# Side-chain changes in a nanobody against a Bacteroidota CoA-binding domain

The site on this CoA-binding domain-containing protein from Bacteroidota poses a problem of mixed chemistry. Its helices and loops place leucine, proline and tyrosine beside acidic and basic groups, so a binder must cover nonpolar surface while leaving nearby charges paired or in water. The binder here is a 126-residue nanobody (VHH).

Target sequence: MKDTTLVMGASENVQRYSNMAIRKLLSHNHKVKAFGIRGGEVEGVTIEKLPVHCDIIDTVTLYLNPTNQKPYYDYILGLKPRRVIFNPGTENSELQNLLKENNISFEEACTLVLLSTNQY

Starting nanobody: EVQLVESGGGLVQPGGSLRLSCAASGFLDILFSFIHWVRRAPGKGEELVARIFALYGDTYYADSVKGRFTISADISKNTAYLQMNSLRVEDTAVYYCARGRLRYRSGTDTYRYDHWGQGTLVTVSS

Structure prediction before any mutation:
């Protein structure tokens, strides 16, 4: 339960890093929830068009640029995850300050690299 | 651009009812926001009345209004409501809609109000 990852900015496009992340998370036996405005499905994981109510999320991994993160600040904070990962191109000091104020850890890192190097 | 606009205040007799509305702008999506009703009576500080996080349906009520007030949201209209029943003279106040940013500390949720509506006056008087 505590190793569930929420992928925000998920895509059915196999050439997008968020798609690759869903597949690699599953191959590493992590539970995956996914949110993406276009919806879809990746290897049995439904991509919800709206952020879902999740009881326990260990990690939020962001594939949304800072502008597209703004509507979801309160949602992310309310999840109270152990950490938030800012993938390349998603770094956002405004959200990072909010995370810090809420004692939520974060890191700027590529999720795929963390998984491939057993650092996830 | 105005992000929160309250309406529905007025004069009402004790025991009466009013429904307040808080219409949010397109920049503030009520589904993903902690929306608060806060009141300020003459000569008194702010009192949190109710809070909703519509995505989860989570609500909070001050003890002074429990059982009499109900907070709700209509996502399709991007609007929060405060249904106030069995009104009392001590409910007289300016009622504000506010967006509260979560500040979780030491196991306790607190909120910093970073956006306010203009307020709507509720007067309860015979």
């Amino acid at each position: 339960m505590k190793d569930t990852t929420l992928v925000m900015g998920a895509s059915e496009n196999v050439q997008r890093y968020s798609n690759m992340a869903i597949r690699k998370l599953l191959s590493h036996n992590h539970k995956v929830k996914a949110f993406g405005i276009r919806g879809g499905e990746v290897e049995g994981v439904t991509i919800e068009k709206l952020p879902v109510h999740c009881d326990i999320i260990d990690t939020v991994t962001l594939y949304l640029n800072p502008t597209n993160q703004k509507p979801y600040y309160d949602y992310i904070l309310g999840l109270k995850p152990r950490r938030v990962i800012f993938n390349p191109g998603t770094e956002n000091s405004e959200l990072q300050n909010l995370l810090k104020e809420n004692n939520i850890s974060f890191e700027e890192a590529c999720t795929l690299v963390l998984l491939s190097t057993n650092q996830y | 651009e105005v992000q929160l606009v309250e309406s529905g205040g007025g004069l009402v007799q004790p025991g009466g009812s009013l429904r307040l509305s808080c219409a949010a702008s397109g920049f503030l999506d009520i589904l993903f926001s902690f929306i608060h009703w806060v009141r300020r009576a003459p000569g008194k500080g702010e009192e949190l009345v109710a809070r909703i996080f519509a995505l989860y349906g989570d609500t909070y009520y001050a003890d002074s209004v429990k059982g009499r007030f109900t907070i709700s949201a209509d996502i399709s209209k991007n609007t929060a409501y405060l249904q106030m029943n069995s009104l009392r003279v001590e409910d007289t106040a300016v009622y504000y809609c506010a967006r509260g940013r979560l500040r979780y500390r030491s196991g306790t949720d607190t909120y910093r109000y970073d956006h306010w509506g203009q307020g709507t006056l509720v007067t309860v008087s015979s």

All structures, and all effects of changes on binding, are computed rather than measured. Residues are numbered sequentially along each chain, without an antibody numbering scheme. Each variant is made from and compared with the parent sequence, meaning the best design up to that point.

## CDR3 and CDR1 around target L77, D74 and L50

With L102G in the binder's CDR3, the modelled interaction gets weaker. In the parent sequence, this leucine rests against target L77 while its backbone hydrogen-bonds to target N102. The variant has no reliable placement on the target. Glycine removes the nonpolar side chain and frees the backbone, so it may undermine both contacts.

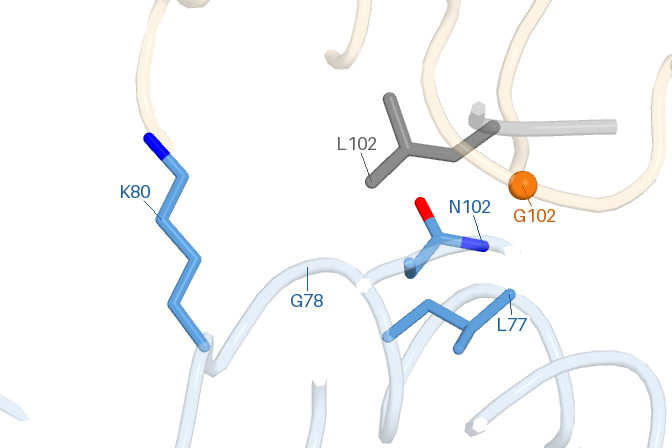
Binder change L102G is shown with the old side chain in gray, the new residue in orange, and target L77, G78, K80 and N102 in blue. The close-ups each come from a single predicted structure, whose polar contacts are dashed; only those that persist from model to model count as bonds in the text.

Combining F34H in CDR1 with R103S in CDR3 is expected to hurt. Binder F34 originally lies against target D74, and binder R103 forms a salt bridge with target E101. Histidine makes the first position more polar and serine removes the charge from the second. The resulting complex is uncertain, and neither change can be blamed separately.

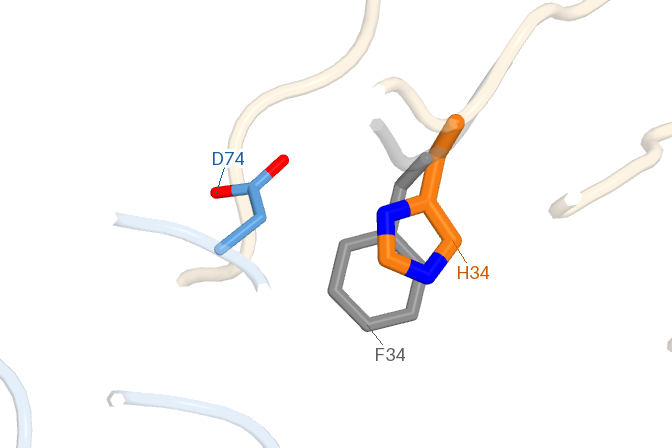
Binder change F34H is shown beside target D74.

S33K, in CDR1, is predicted to be damaging. The serine only grazes target D74. A lysine could in principle pair with that acid, but the variant yields no dependable binding geometry. The longer side chain may fit poorly here, although the contacts do not establish a cause.

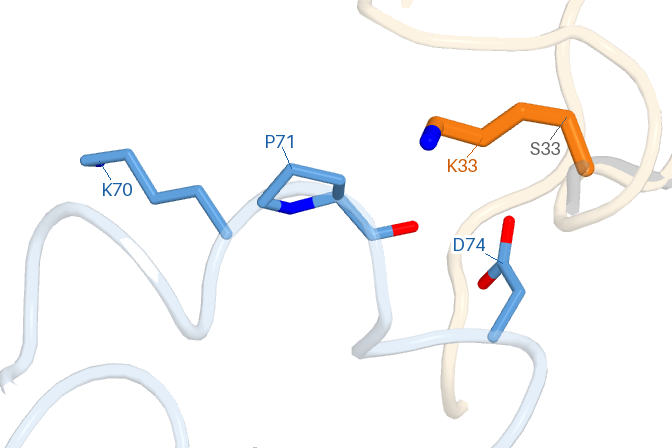
The S33K variant is overlaid on the parent sequence's pose, with target K70, P71 and D74.

With L31R in CDR1, the modelled interaction gets stronger. Leucine sits against target L50, whereas arginine hardly reaches it, so local packing does not explain the gain. Elsewhere, binder R112 acquires a salt bridge with target E101, which may reflect a small adjustment of the whole interface. L31R enters the parent sequence.

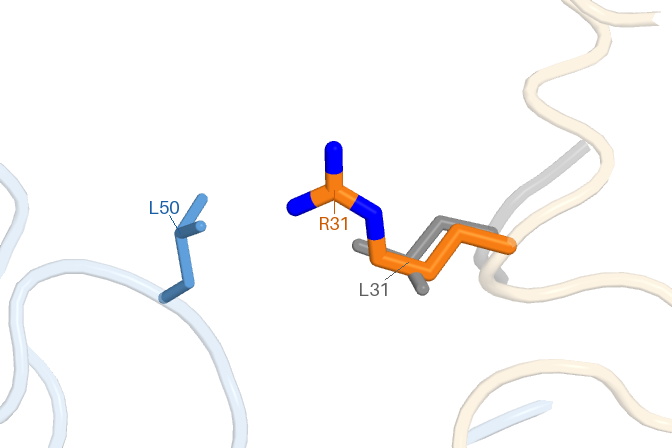
Binder change L31R is shown next to target L50.

## The contacts at target H53 and D74

Y56A, in CDR2, is expected to hurt. The tyrosine lies against target H53, and alanine offers only a methyl group in place of its broad ring. Lost contact surface is a plausible cause in this parent sequence, but the variant cannot be positioned with confidence.

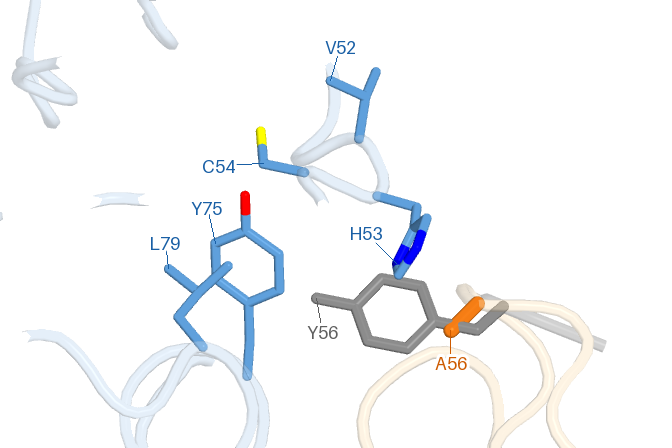
Binder change Y56A is shown with target V52, H53, C54, Y75 and L79.

R101Y, in CDR3, makes the modelled interaction much weaker. The arginine touches target Y73, D74 and L98 and forms a salt bridge with D74, its hydrocarbon stem and charged tip suiting this mixed patch. Tyrosine provides bulk without the positive charge. No credible complex emerges, which suggests that the charge, the flexible shape or both are needed.

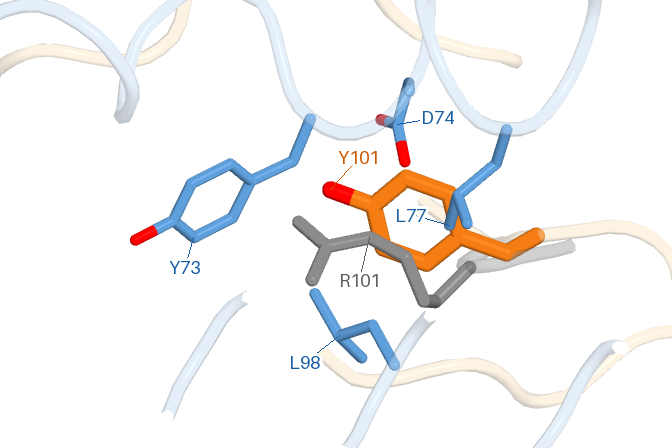
The R101Y variant is overlaid on the parent sequence's pose, with target Y73, D74, L77 and L98.

Y56S, in CDR2, is predicted to be strongly damaging. Serine keeps a hydroxyl but lacks the ring that meets target H53, and the variant's placement is unresolved. As with alanine, a small side chain appears insufficient here, given the rest of this parent sequence.

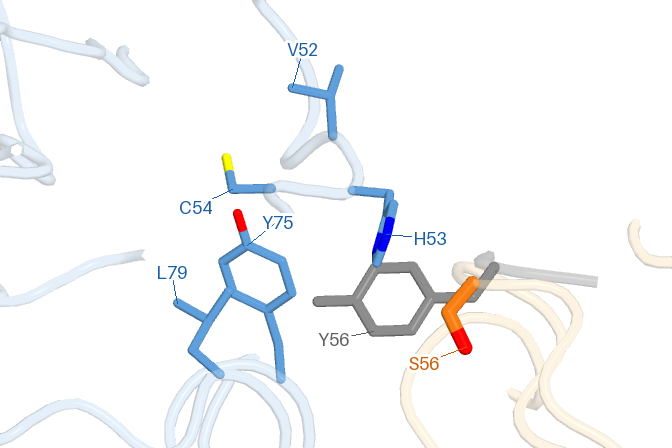
Binder change Y56S is shown among target V52, H53, C54, Y75 and L79.

## CDR1 and CDR2 along the target P51–H53 loop

F32L, in CDR1, is predicted to be advantageous. Leucine keeps the phenylalanine's contacts with target P51 and Y72, so this nonpolar patch does not require an aromatic partner. Binder R31 also gains a hydrogen bond to the backbone of target P51. The smaller side chain may let CDR1 settle into a position that allows this bond. F32L is carried forward alongside L31R.

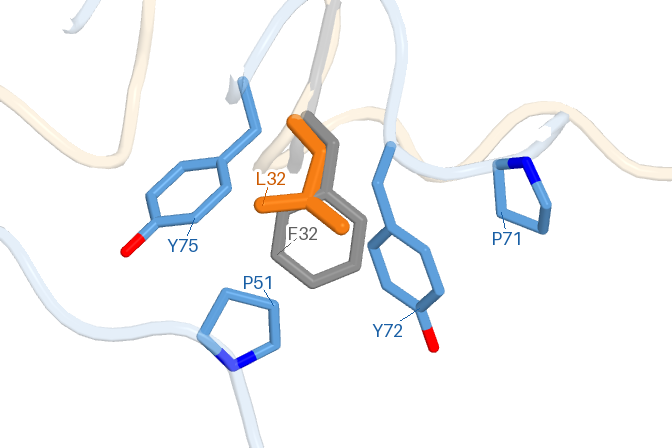
Binder change F32L is shown with target P51, P71, Y72 and Y75.

When Y56A is made in CDR2 of this updated parent sequence, the modelled interaction gets weaker. The tyrosine here reaches target H53 and G78, while alanine retains only H53. Binder R101 also loses its contact with target Y73, suggesting that removing the ring affects how the nanobody sits beyond CDR2.

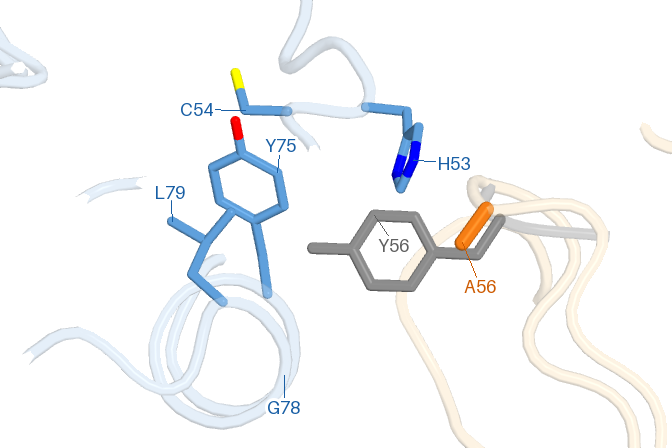
Binder change Y56A is shown with target H53, C54, Y75, G78 and L79.

## CDR3 and CDR1 along the target Y73–G78 helix

L102H, in CDR3, is expected to hurt considerably. It puts a polar, rigid ring where leucine meets target L77, at a residue whose backbone bonds to target N102. The prediction gives no trustworthy arrangement for the variant. Taken with the glycine result, this points to a need for a nonpolar side chain of roughly leucine's shape.

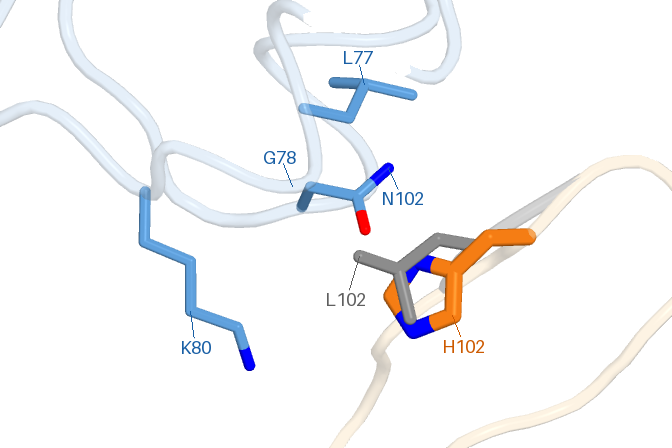
Binder change L102H is shown near target L77, G78, K80 and N102.

R101Y in CDR3, now in the presence of F32L, is predicted to be severely damaging. The arginine still contacts target Y73 and L98 and pairs with target D74, and the tyrosine variant again lacks a well-defined complex. The preference for arginine therefore holds in both backgrounds.

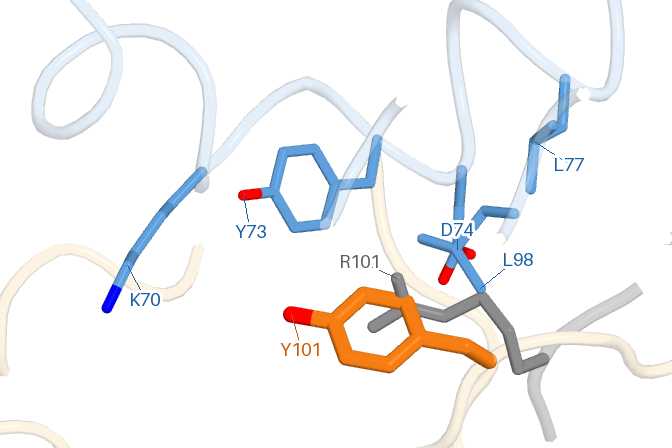
Binder change R101Y is shown with target K70, Y73, D74, L77 and L98.

L32I, in CDR1, is predicted to be tolerated, leaving the modelled interaction about the same. Isoleucine preserves the contacts with target P51 and Y72 and adds one with target Y75, without a clear benefit. The two isomers seem to cover this nonpolar patch comparably, and the parent sequence keeps leucine.

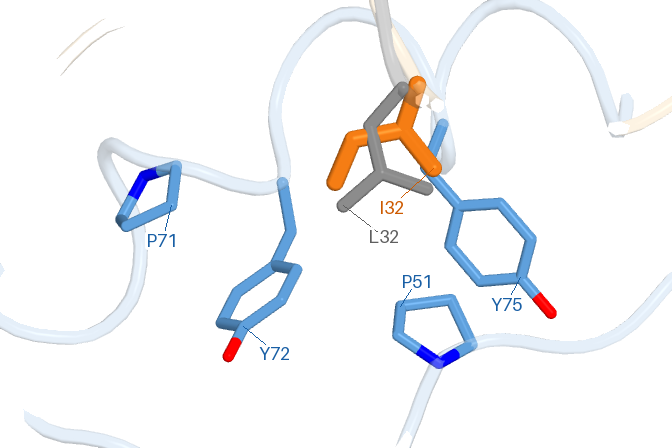
Binder change L32I is shown beside target P51, P71, Y72 and Y75.

With F34L in CDR1, the modelled interaction gets far weaker. Phenylalanine lies against target D74, and the leucine variant cannot be placed reliably. Since both side chains are hydrophobic, the size or flat face of the ring probably matters. The earlier variant containing F34H is compatible with a preference for phenylalanine, though it also carries a second change.

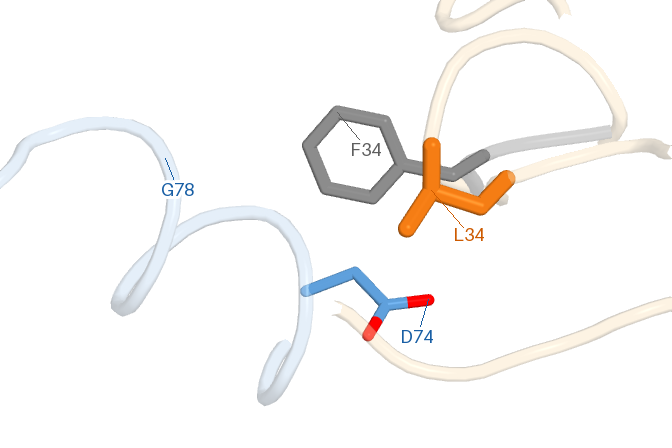
Binder change F34L is shown with target D74 and G78.

## The target L50–H53 segment and its neighbours

Together, L55I in CDR2 and S106G in CDR3 are expected to help. Binder L55 contacts target V52 and Y75, and isoleucine keeps both while adding target P51. Neither serine nor glycine at binder position 106 makes a steady contact. Isoleucine's branching may fit the nonpolar surface better, or glycine may ease the CDR3 conformation, but the two effects cannot be separated. Both changes join the parent sequence.

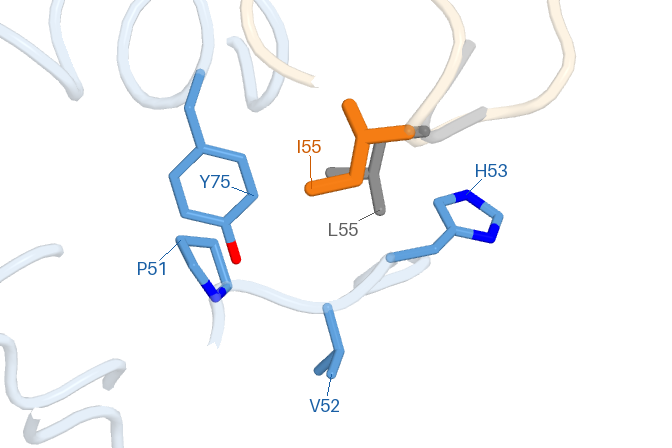
Binder change L55I is shown with target P51, V52, H53 and Y75.

Y56S, made in CDR2 of this parent sequence, is predicted to be advantageous. Tyrosine touches target H53, Y75 and G78, and serine keeps only H53, but neighbouring binder I55 now reaches H53 as well. A smaller residue may give that isoleucine room to settle against the target loop.

The same change is predicted to be strongly damaging before F32L, L55I and S106G are present, so its effect depends on the background. The adjacent isoleucine is a plausible reason, although no variant isolates it. Y56S is carried forward.

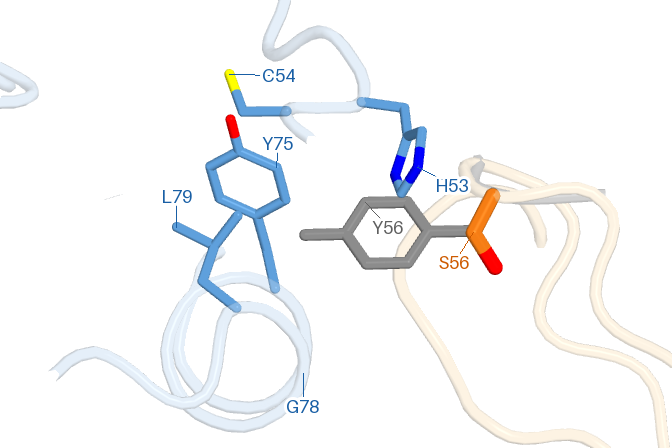
Binder change Y56S is shown near target H53, C54, Y75, G78 and L79.

R31W, in CDR1, makes the modelled interaction much weaker. Arginine hydrogen-bonds to the backbone of target P51, whereas tryptophan merely brushes that residue. Binder R101 also loses contact with target Y73. Arginine is thus favored over both leucine and tryptophan, suggesting that this position suits a flexible, polar side chain better than hydrophobic bulk. The parent sequence retains R31.

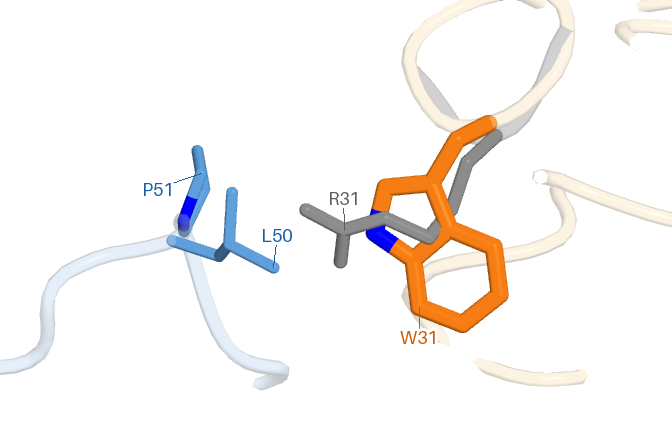
Binder change R31W is shown beside target L50 and P51.

## The whole interface

The best design overall carries L31R, F32L, L55I, Y56S and S106G. Its modelled interaction is far stronger than that of the starting nanobody, and its interface is predicted with confidence.

Final nanobody: EVQLVESGGGLVQPGGSLRLSCAASGFLDIRLSFIHWVRRAPGKGEELVARIFAISGDTYYADSVKGRFTISADISKNTAYLQMNSLRVEDTAVYYCARGRLRYRGGTDTYRYDHWGQGTLVTVSS

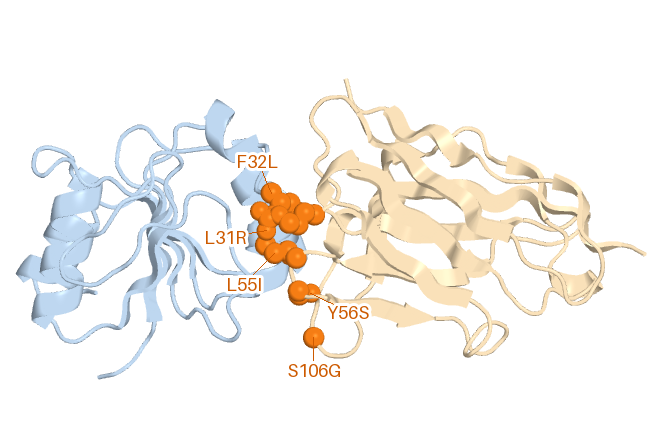
The whole final complex is shown with the target in pale blue, the binder in pale orange, and side chains that differ from the start as orange spheres.

The predictions favor a binder that surrounds target D74 with both positive charge and packing surface. Binder R99 and R101 form salt bridges with it, binder F34 and F53 lie against it, and R101 extends to target Y73 and L98. Nearby, binder L102 supplies an aliphatic partner for target L77 and, like binder Y104, a backbone hydrogen bond to target N102. Target K80 meets binder Y104 and pairs with binder D109. Single changes support the choice of F34, R101 and L102, while the other roles rest on the modelled structure alone.

Along the target P51–H53 loop and Y75, the predictions favor medium-sized aliphatic side chains: leucine or isoleucine at binder position 32, and isoleucine at 55, assessed only together with glycine at 106. Arginine at binder position 31 adds a hydrogen bond to the target backbone. Serine is favored at position 56 only with the other retained changes in place, and tyrosine is preferred in the earlier backgrounds.

On the binder, the predictions argue against replacing R31 or R101 with the aromatic residues tried, exchanging the F34 ring for leucine, putting glycine or histidine at 102, and adding lysine at 33 simply because a target acid lies nearby.